# Designing a minibinder against CutA

The site on CutA, a bacterial cation tolerance protein, posed a mixed chemical problem. Its helices offered small nonpolar patches among charged side chains, while its loops exposed polar backbone groups. Covering such a surface displaces water, which is generally favorable around hydrocarbon but costly wherever a polar group is left without a partner.

The target sequence was: MENRPIIVFITAPSNEIGKKIATTLVEGKLAACVNILGPVSSIYAWEGKICDDEEVLLIAKSRSGLFENQLIPAVKAIHPYEIPEIIALPVAMGLNSYLDWVLRETETDITGSPGE

The starting binder, 93 residues long, was: NGGDEVTVTFLRQIRKPDGEEYIFIATIEDERGKELDILVFAEVEGGKIEFKKMLPPAGLSEEDERLIERNVDKVARVVKDFIREYRREEALR

The two are predicted to dock like this:
């Protein structure tokens, strides 16, 4: 699978937890940037009842090669839900310099000079 | 703690100009088979291994907090052993 920019959506039960996840992802270079949007209403059916919870939505900019074996396990380790919402979409197009920045910020080797 | 087991899953190494950072999931399993994962950030600077963070899941029970507390030193030893071995193998390349 090629390494390309992706947008990752993660739902968290509060802004505090959302910030913990976002900070962890950026510090671990598992995401270049995370937006935290809220409040959002999460409406779903569970055990025969319609639930309506207030949550926050994280929009993380990352790379596809990190998704399955690094990003997902890291989020699951700190997320309070047993089955958290973690889904991703490929970036079909964008400003090249921004997308390049996303890839650079999620690299494993930062000892090189810019342009190498 | 003699009945608890700690294993680590290596997630990634991040190389920096002044050292390295490592991210692991440490899995703590008690004698009854109950498992708890914590996220561990460690760094190496000047050849010394230091822990930046150990992040448990949110919403821990008192039982879970006690399981982590009694195993913190074991988690640290297992992570340090992994990092030392990883660095030795890397240097041989």
């Amino acid at each position: 699978m090629e390494n390309r920019p992706i947008i990752v959506f993660i739902t968290a039960p509060s802004n505090e937890i959302g910030k913990k996840i976002a900070t962890t992802l950026v510090e671990g270079k598992l995401a270049a940037c995370v937006n935290i949007l809220g409040p959002v209403s999460s409406i779903y059916a569970w055990e025969g009842k319609i639930c309506d919870d207030e949550e926050v939505l994280l929009i993380a900019k990352s790379r596809s090669g990190l998704f399955e074996n690094q990003l997902i396990p890291a989020v699951k380790a700190i997320h309070p839900y047993e089955i958290p919402e973690i889904i991703a979409l490929p970036v079909a197009m964008g400003l090249n310099s921004y997308l390049d920045w996303v890839l650079r910020e999620t690299e494993t080797d930062i000892t090189g000079s810019p342009g190498e | 703690n003699g009945g608890d087991e700690v294993t680590v899953t290596f997630l990634r190494q991040i190389r920096k100009p002044d050292g390295e950072e490592y991210i692991f999931i440490a899995t703590i399993e008690d004698e009854r088979g109950k498992e708890l994962d914590i996220l561990v950030f460690a760094e190496v600077e000047g050849g010394k291994i230091e822990f930046k963070k150990m992040l448990p899941p949110a919403g821990l029970s008192e039982e879970d907090e006690r399981l982590i507390e009694r195993n913190v030193d074991k988690v640290a030893r297992v992570v340090k052993d992994f990092i030392r071995e990883y660095r030795r193998e890397e240097a041989l390349r």

Every structure and binding outcome here was computed, with nothing measured in the laboratory. The binder faced CutA with four strands and their adjoining loops. Each variant carried changes to the binder and was compared with the parent, meaning the best design up to that point.

1. Ala58Glu, in a binder loop, was predicted to be harmless but no help. Alanine had rested against target Ile17 and Pro80 and shared a backbone hydrogen bond with target Ile78. Glutamate kept the Ile17 contact and exchanged the others for a salt bridge to target Lys20. The gain and losses may have canceled, and the starting design remained the parent.

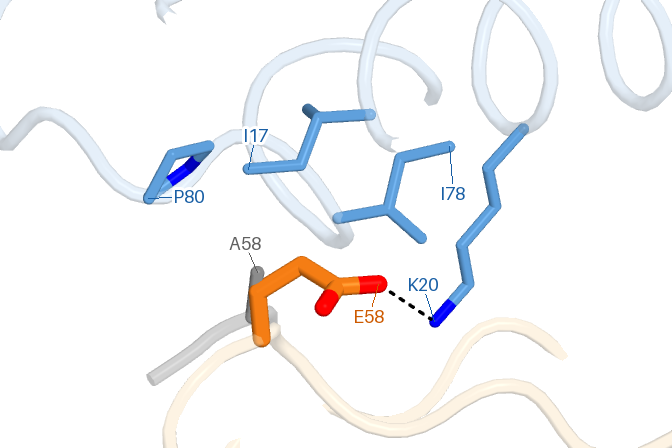
Ala58Glu beside target Ile17, Lys20, Ile78 and Pro80, with the old side chain in gray, the new one in orange and target residues in blue. The close-ups each come from a single predicted structure, whose polar contacts are dashed; the discussion ignores those that don't recur across predictions.

2. Arg12Gln, on the first strand, was predicted to impair binding severely. Arginine had hydrogen-bonded to the backbone of target Lys29 and Thr106 while lying against target Leu66. The variant could not be placed reliably on CutA and was dropped. Glutamine is shorter and has fewer hydrogen bond donors, so it probably could not bridge these separate stretches of backbone.

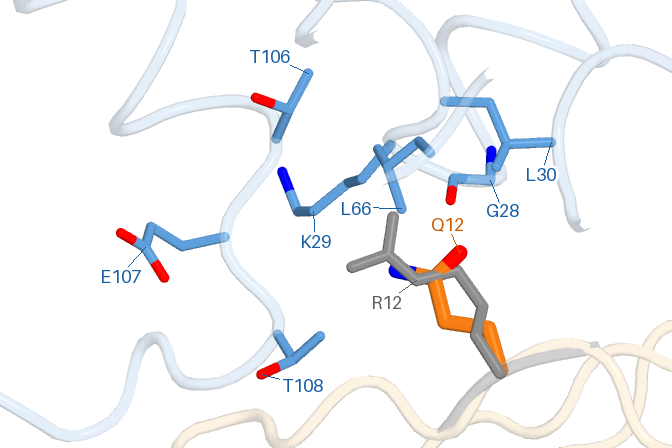
Arg12Gln overlaid on the parent's pose, near target Lys29, Leu66 and Thr106.

3. Ile25Val on the second strand, with Leu39Gln and Phe41Ile on the third, was strongly disfavored by the calculation. In the parent, Ile25 had touched target Pro73, Leu39 had met target Ala74 and Ile78, and Phe41 had covered target Thr24, Glu27 and Gly28. No dependable complex emerged, and the parent stayed. Shrinking two side chains and making another polar may have eroded the nonpolar face, although no single change could be blamed.

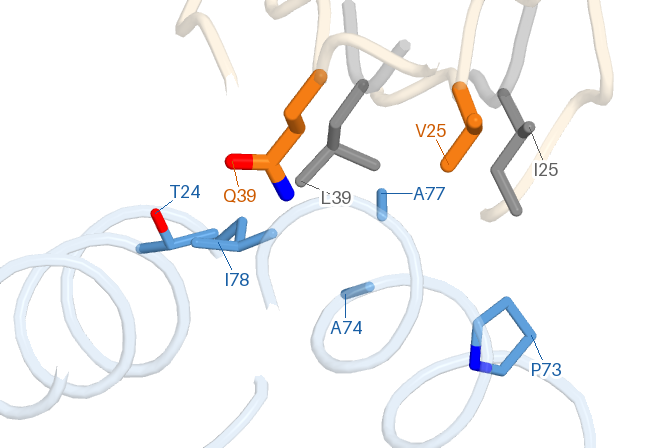
Leu39Gln and Ile25Val with target Thr24, Pro73, Ala74, Ala77 and Ile78.

4. Lys16Tyr on the first strand and Pro56Ala in a loop were together predicted to improve binding greatly. Lysine had only grazed target Ile110 and Thr111, whereas tyrosine settled against Ile110, plausibly because a flat ring covers a branched hydrocarbon well. Alanine preserved the hydrogen bond from the binder's backbone to target Lys20. Nearby, binder Pro57 gained contact with target Ala77 and Ile78, while binder Ala58 left target Pro80. Either change could have driven the gain, and both passed into the new parent.

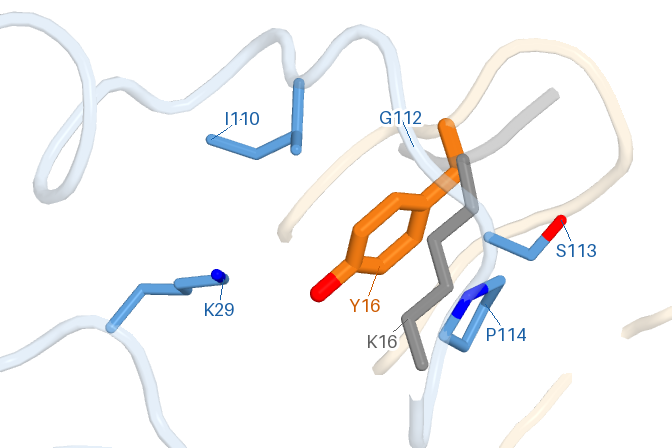
Lys16Tyr with target Lys29, Ile110 and neighboring residues.

5. Leu39Met and Glu43Asp on the third strand, plus Leu55Arg on the fourth, were predicted to destabilize the complex. Methionine retained target Ala74 and Ile78 and also reached Thr24, while binder position 43 had no lasting contact in either form. Arginine replaced leucine's packing on target Thr24 with a hydrogen bond and formed a salt bridge to target Glu27, but binder Phe41 lost target Gly28. The new polar bonds may not have repaid the lost packing and the cost of shedding water. None of the changes was kept.

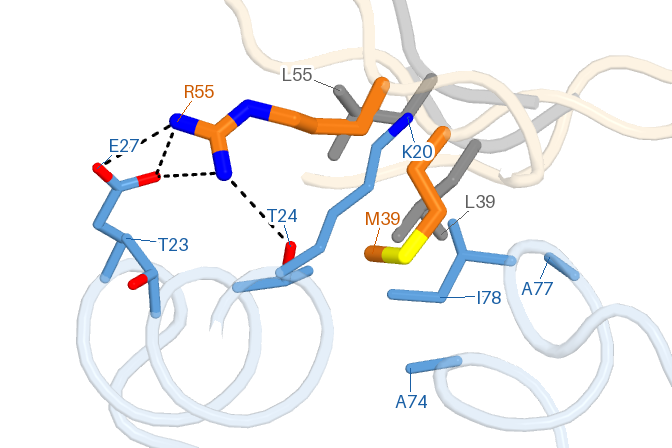
Leu39Met and Leu55Arg near target Thr24, Glu27, Ala74 and Ile78.

6. Tyr16Trp, with Asp18Tyr in the following loop, was predicted to leave binding about the same. Tryptophan lay on target Ile110 as tyrosine had, and neither residue at binder position 18 engaged CutA steadily. Binder Arg15 lost its packing against target Asp109. The larger ring apparently offered nothing extra, and the parent was retained.

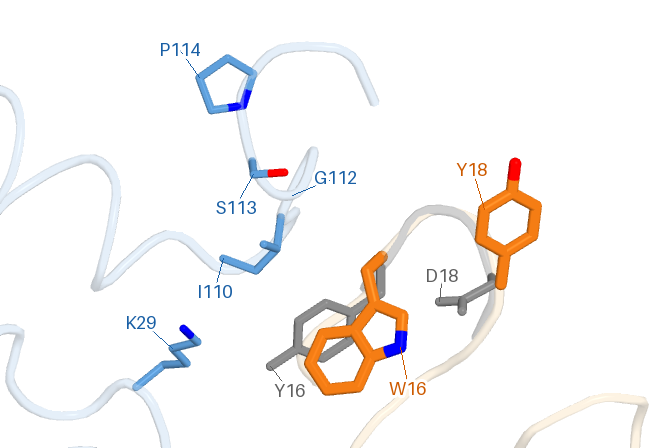
Tyr16Trp and Asp18Tyr with target Lys29, Ile110 and Gly112.

7. Tyr16Glu, paired with Asp37Ile on the third strand, was predicted to be very harmful. Tyrosine had covered target Ile110, while aspartate had only brushed target Ala77. The variant had no trustworthy placement and was discarded. A carboxylate would be a poor substitute for a ring beside isoleucine, but the change at position 37 could also have contributed.

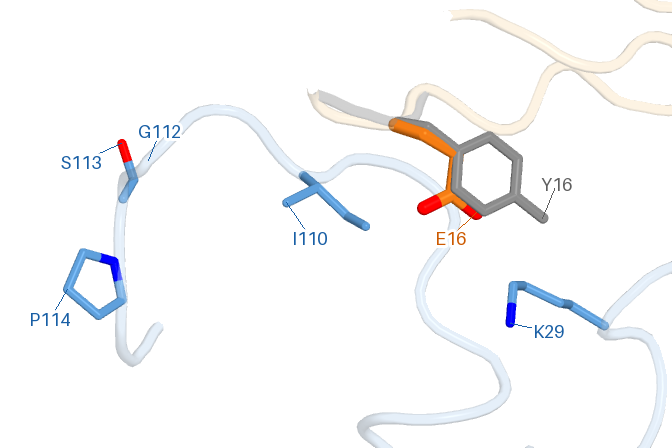
Tyr16Glu with target Lys29, Ile110 and Ser113.

8. Ile25Val, this time alone, was predicted to stabilize the complex. Valine kept isoleucine's contact with target Pro73 and added Ala77. Binder Asp37 also came to rest on target Ala77 and binder Leu11 on target Gln70, although binder Arg15 lost its packing on target Asp109. Trimming one carbon perhaps let the sheet sit closer to the helix. This variant became the parent, and it suggested that the trouble in variant 3 had come from the changes at positions 39 or 41.

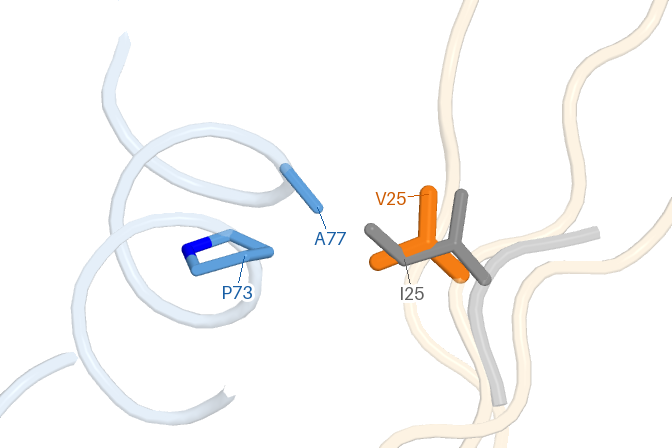
Ile25Val opposite target Pro73 and Ala77.

9. Ile23Gln on the second strand, with the loop changes Ala56Trp and Pro57Met, was favored by the calculation. Isoleucine had simply leaned on target Gly28, whereas glutamine hydrogen-bonded to its backbone, which glycine leaves unusually accessible. Tryptophan maintained the backbone bond to target Lys20, and methionine touched target Ile78 and Pro80 where proline had touched Ala77, Ile78 and His79. Binder Arg12 gained a bond to the target Gly28 backbone and packing on target Gln70. Binder Leu11 gained a backbone bond to Gln70 but left target Ala74, and binder Ile14 left Gly28. The richer hydrogen bonding may have helped, though the changes were not separated. All three entered the new parent.

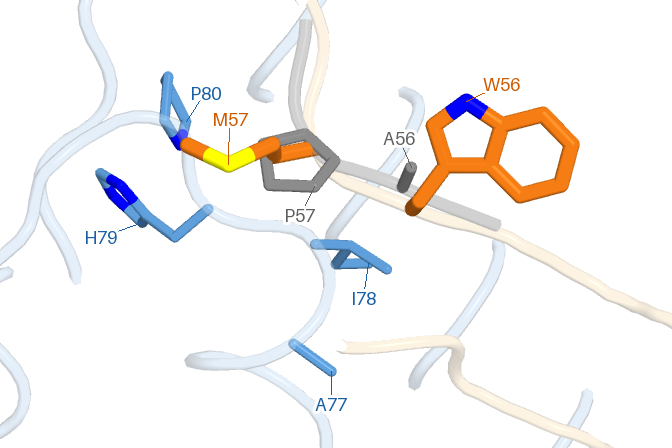
Pro57Met and Ala56Trp with target Ala77, Ile78, His79 and Pro80.

10. Pro17Glu, in the loop after the first strand, together with Gln23Leu and Asp37Asn, was predicted to impair binding. Proline had lain against target Ile110 and Thr111, but glutamate scarcely reached Thr111. Leucine touched target Leu30 and could not supply the hydrogen bond to target Gly28, while asparagine stayed on target Ala77. Binder Arg12 lost its bonds to target Gly28 and Thr108 and its packing on Gln70. Poorer loop packing and a thinner polar network were both plausible causes, and the parent stood.

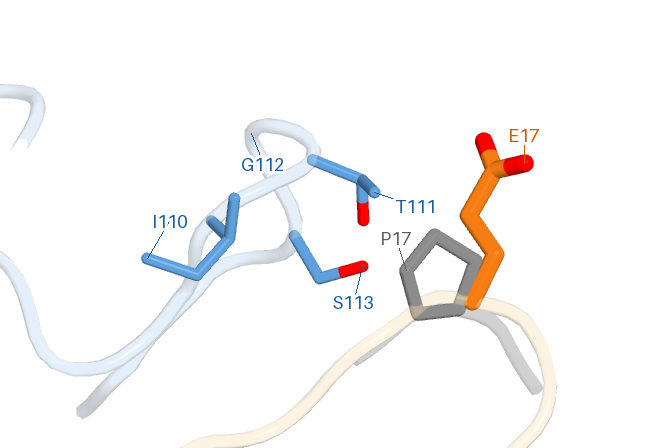
Pro17Glu beside target Ile110, Thr111, Gly112 and Ser113.

11. Gln23Ala, Asp37Lys and Leu55Phe were predicted to destabilize the complex substantially. Alanine gave up the bond to target Gly28 and found no stable contact. Lysine remained against target Ala77, and phenylalanine touched target Lys20 as well as Thr24. Binder Arg12 again lost target Gly28 and Gln70, and binder Leu39 traded target Ile78 for Thr24. The missing amide may have mattered, as may the bulkier ring, but the contacts did not explain why the penalty was so large. The variant was set aside.

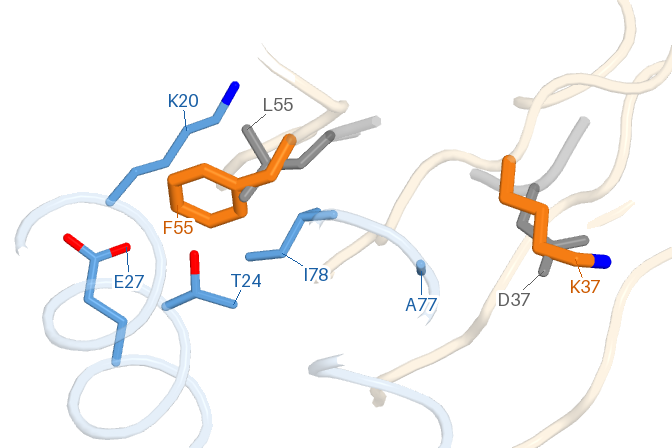
Leu55Phe and Asp37Lys near target Lys20, Thr24 and Ala77.

12. The loop changes Pro17His and Trp56Tyr were heavily disfavored by the calculation. In the parent, proline had covered target Ile110 and Thr111, and the tryptophan backbone had bonded to target Lys20. The variant's position on CutA was too uncertain to assign contacts, and it was not kept. Because proline, alanine and tryptophan had all supported the bond from position 56, losing the rigid Pro17 seemed the likelier cause, though it was never tested alone.

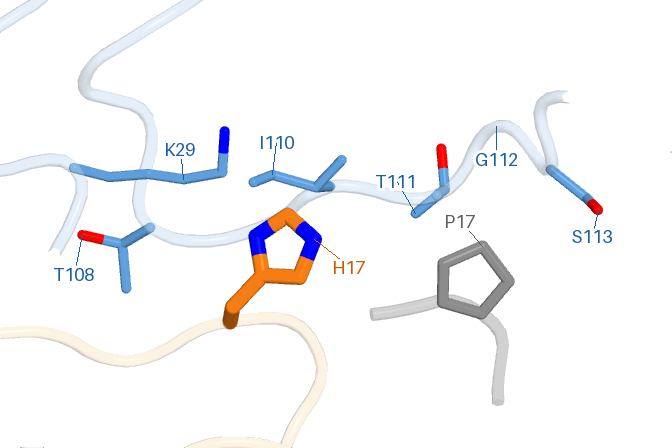
Pro17His overlaid on the parent's pose, near target Thr108, Ile110 and Thr111.

13. Leu39Phe by itself was predicted to be harmful. Leucine had fitted against target Ala74 and Ile78, whereas phenylalanine met Ala74 and Thr24. Binder Phe41 shifted from target Thr24 to Glu27, and binder Lys52 lost its hydrogen bond to the Glu27 backbone. The new ring probably crowded its neighbor, suggesting that shape mattered here as well as nonpolar character. The parent kept its leucine.

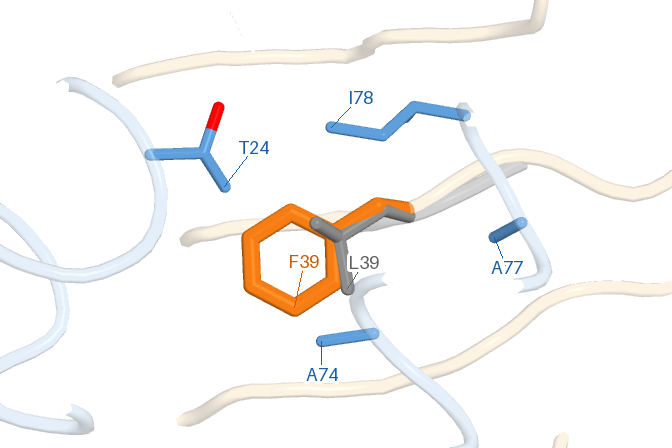
Leu39Phe among target Thr24, Ala74, Ala77 and Ile78.

14. Leu11His and Arg15Leu on the first strand, combined with Gln23Val, were predicted to impair binding greatly. Leucine had contacted target Gln70 and Pro73, arginine had paired backbone to backbone with target Thr108 and Ile110 while touching Asp109, and glutamine had bonded to target Gly28. The calculation gave no reliable arrangement for the variant, so the parent remained. Valine cannot make glutamine's side-chain bond, and the other changes may have unsettled the first strand, but their shares were unknown.

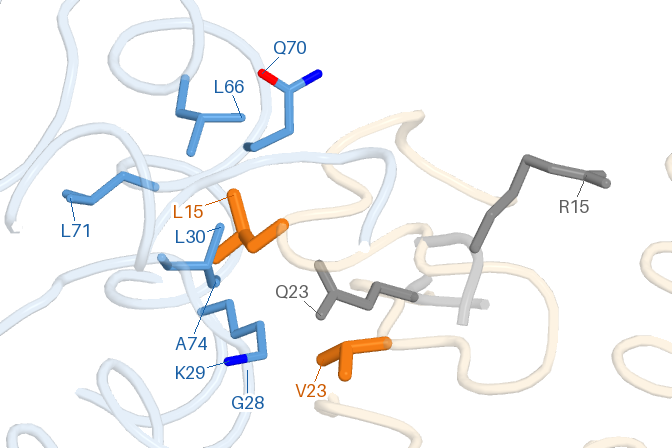
Arg15Leu and Gln23Val overlaid on the parent's pose, with target Gly28, Lys29, Leu30 and Gln70.

15. Leu11Tyr and Gln13Ala on the first strand, along with Phe41Val, were predicted to be highly harmful. Glutamine had made only glancing contact with target Thr108, whereas leucine had sat on target Gln70 and Pro73 and phenylalanine on target Thr24 and Gly28. With no credible model of the new complex, excess bulk at position 11 and lost coverage at position 41 were only possible explanations. The changes were not carried forward.

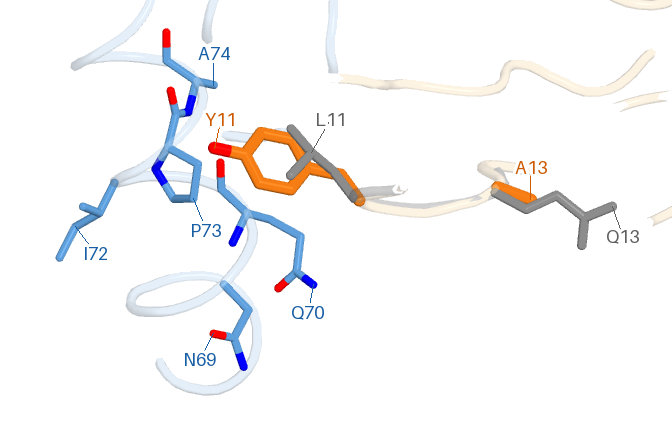
Leu11Tyr and Gln13Ala overlaid on the parent's pose, with target Gln70, Pro73 and Ala74.

16. Gln23Met, Phe41Met and Ala58Thr were disfavored by the calculation. Binder Met23 touched target Gly28 and Leu30 without glutamine's hydrogen bond, and binder Met41 met target Glu27 in place of Thr24 and Gly28. Threonine reached target Ile17, where alanine had only skimmed the surface. Binder Arg12 lost target Gly28 and Gln70, as in variants 10 and 11, which suggested that binder Gln23 helped to position it. The loss of the ring could also have contributed, and the parent was unchanged.

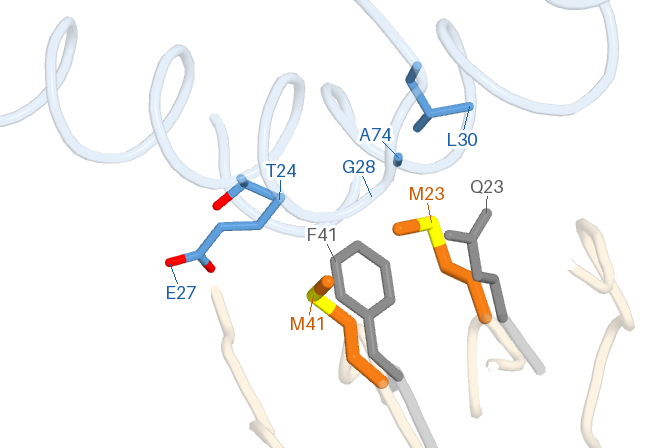
Gln23Met and Phe41Met with target Thr24, Glu27, Gly28 and Leu30.

The best design overall was variant 9, which was predicted to bind far better than the start. Relative to that start, it carried Lys16Tyr, Ile23Gln, Ile25Val, Pro56Trp and Pro57Met, and its interface was modelled with confidence.

Its sequence was: NGGDEVTVTFLRQIRYPDGEEYQFVATIEDERGKELDILVFAEVEGGKIEFKKMLWMAGLSEEDERLIERNVDKVARVVKDFIREYRREEALR

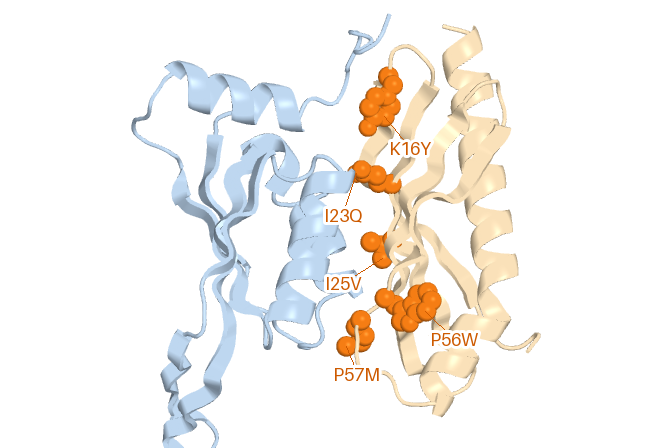
The whole final complex, with CutA in pale blue, the binder in pale orange and the side chains that differ from the start as orange spheres.

The predictions favored a binder that gave CutA's exposed backbone polar partners. The clearest case was binder Arg12, which bonded to the backbone of target Gly28, Lys29, Thr106 and Glu107. It was supported by an amide at binder position 23 and by backbone pairing between binder Arg15 and target Thr108 and Ile110. Beside target Ile110, the favored designs had an aromatic ring at position 16 followed by proline, although that evidence came from combined changes.

Against the helices, the predictions favored nonpolar binder side chains of closely matched size: valine at 25 over target Pro73 and Ala77, and leucine at 39 over target Ala74 and Ile78. With less direct support, they favored keeping leucines at 11 and 55 and phenylalanine at 41. The best design also placed Met57 on target Ile78 and Pro80 and paired Lys53 with target Glu27. The calculations argued against shortening Arg12 or putting a ring at 39, and against combinations that removed Pro17, Gln23 or Phe41. Variants with added salt bridges brought no predicted gain, so a new contact had to be weighed against whatever it displaced.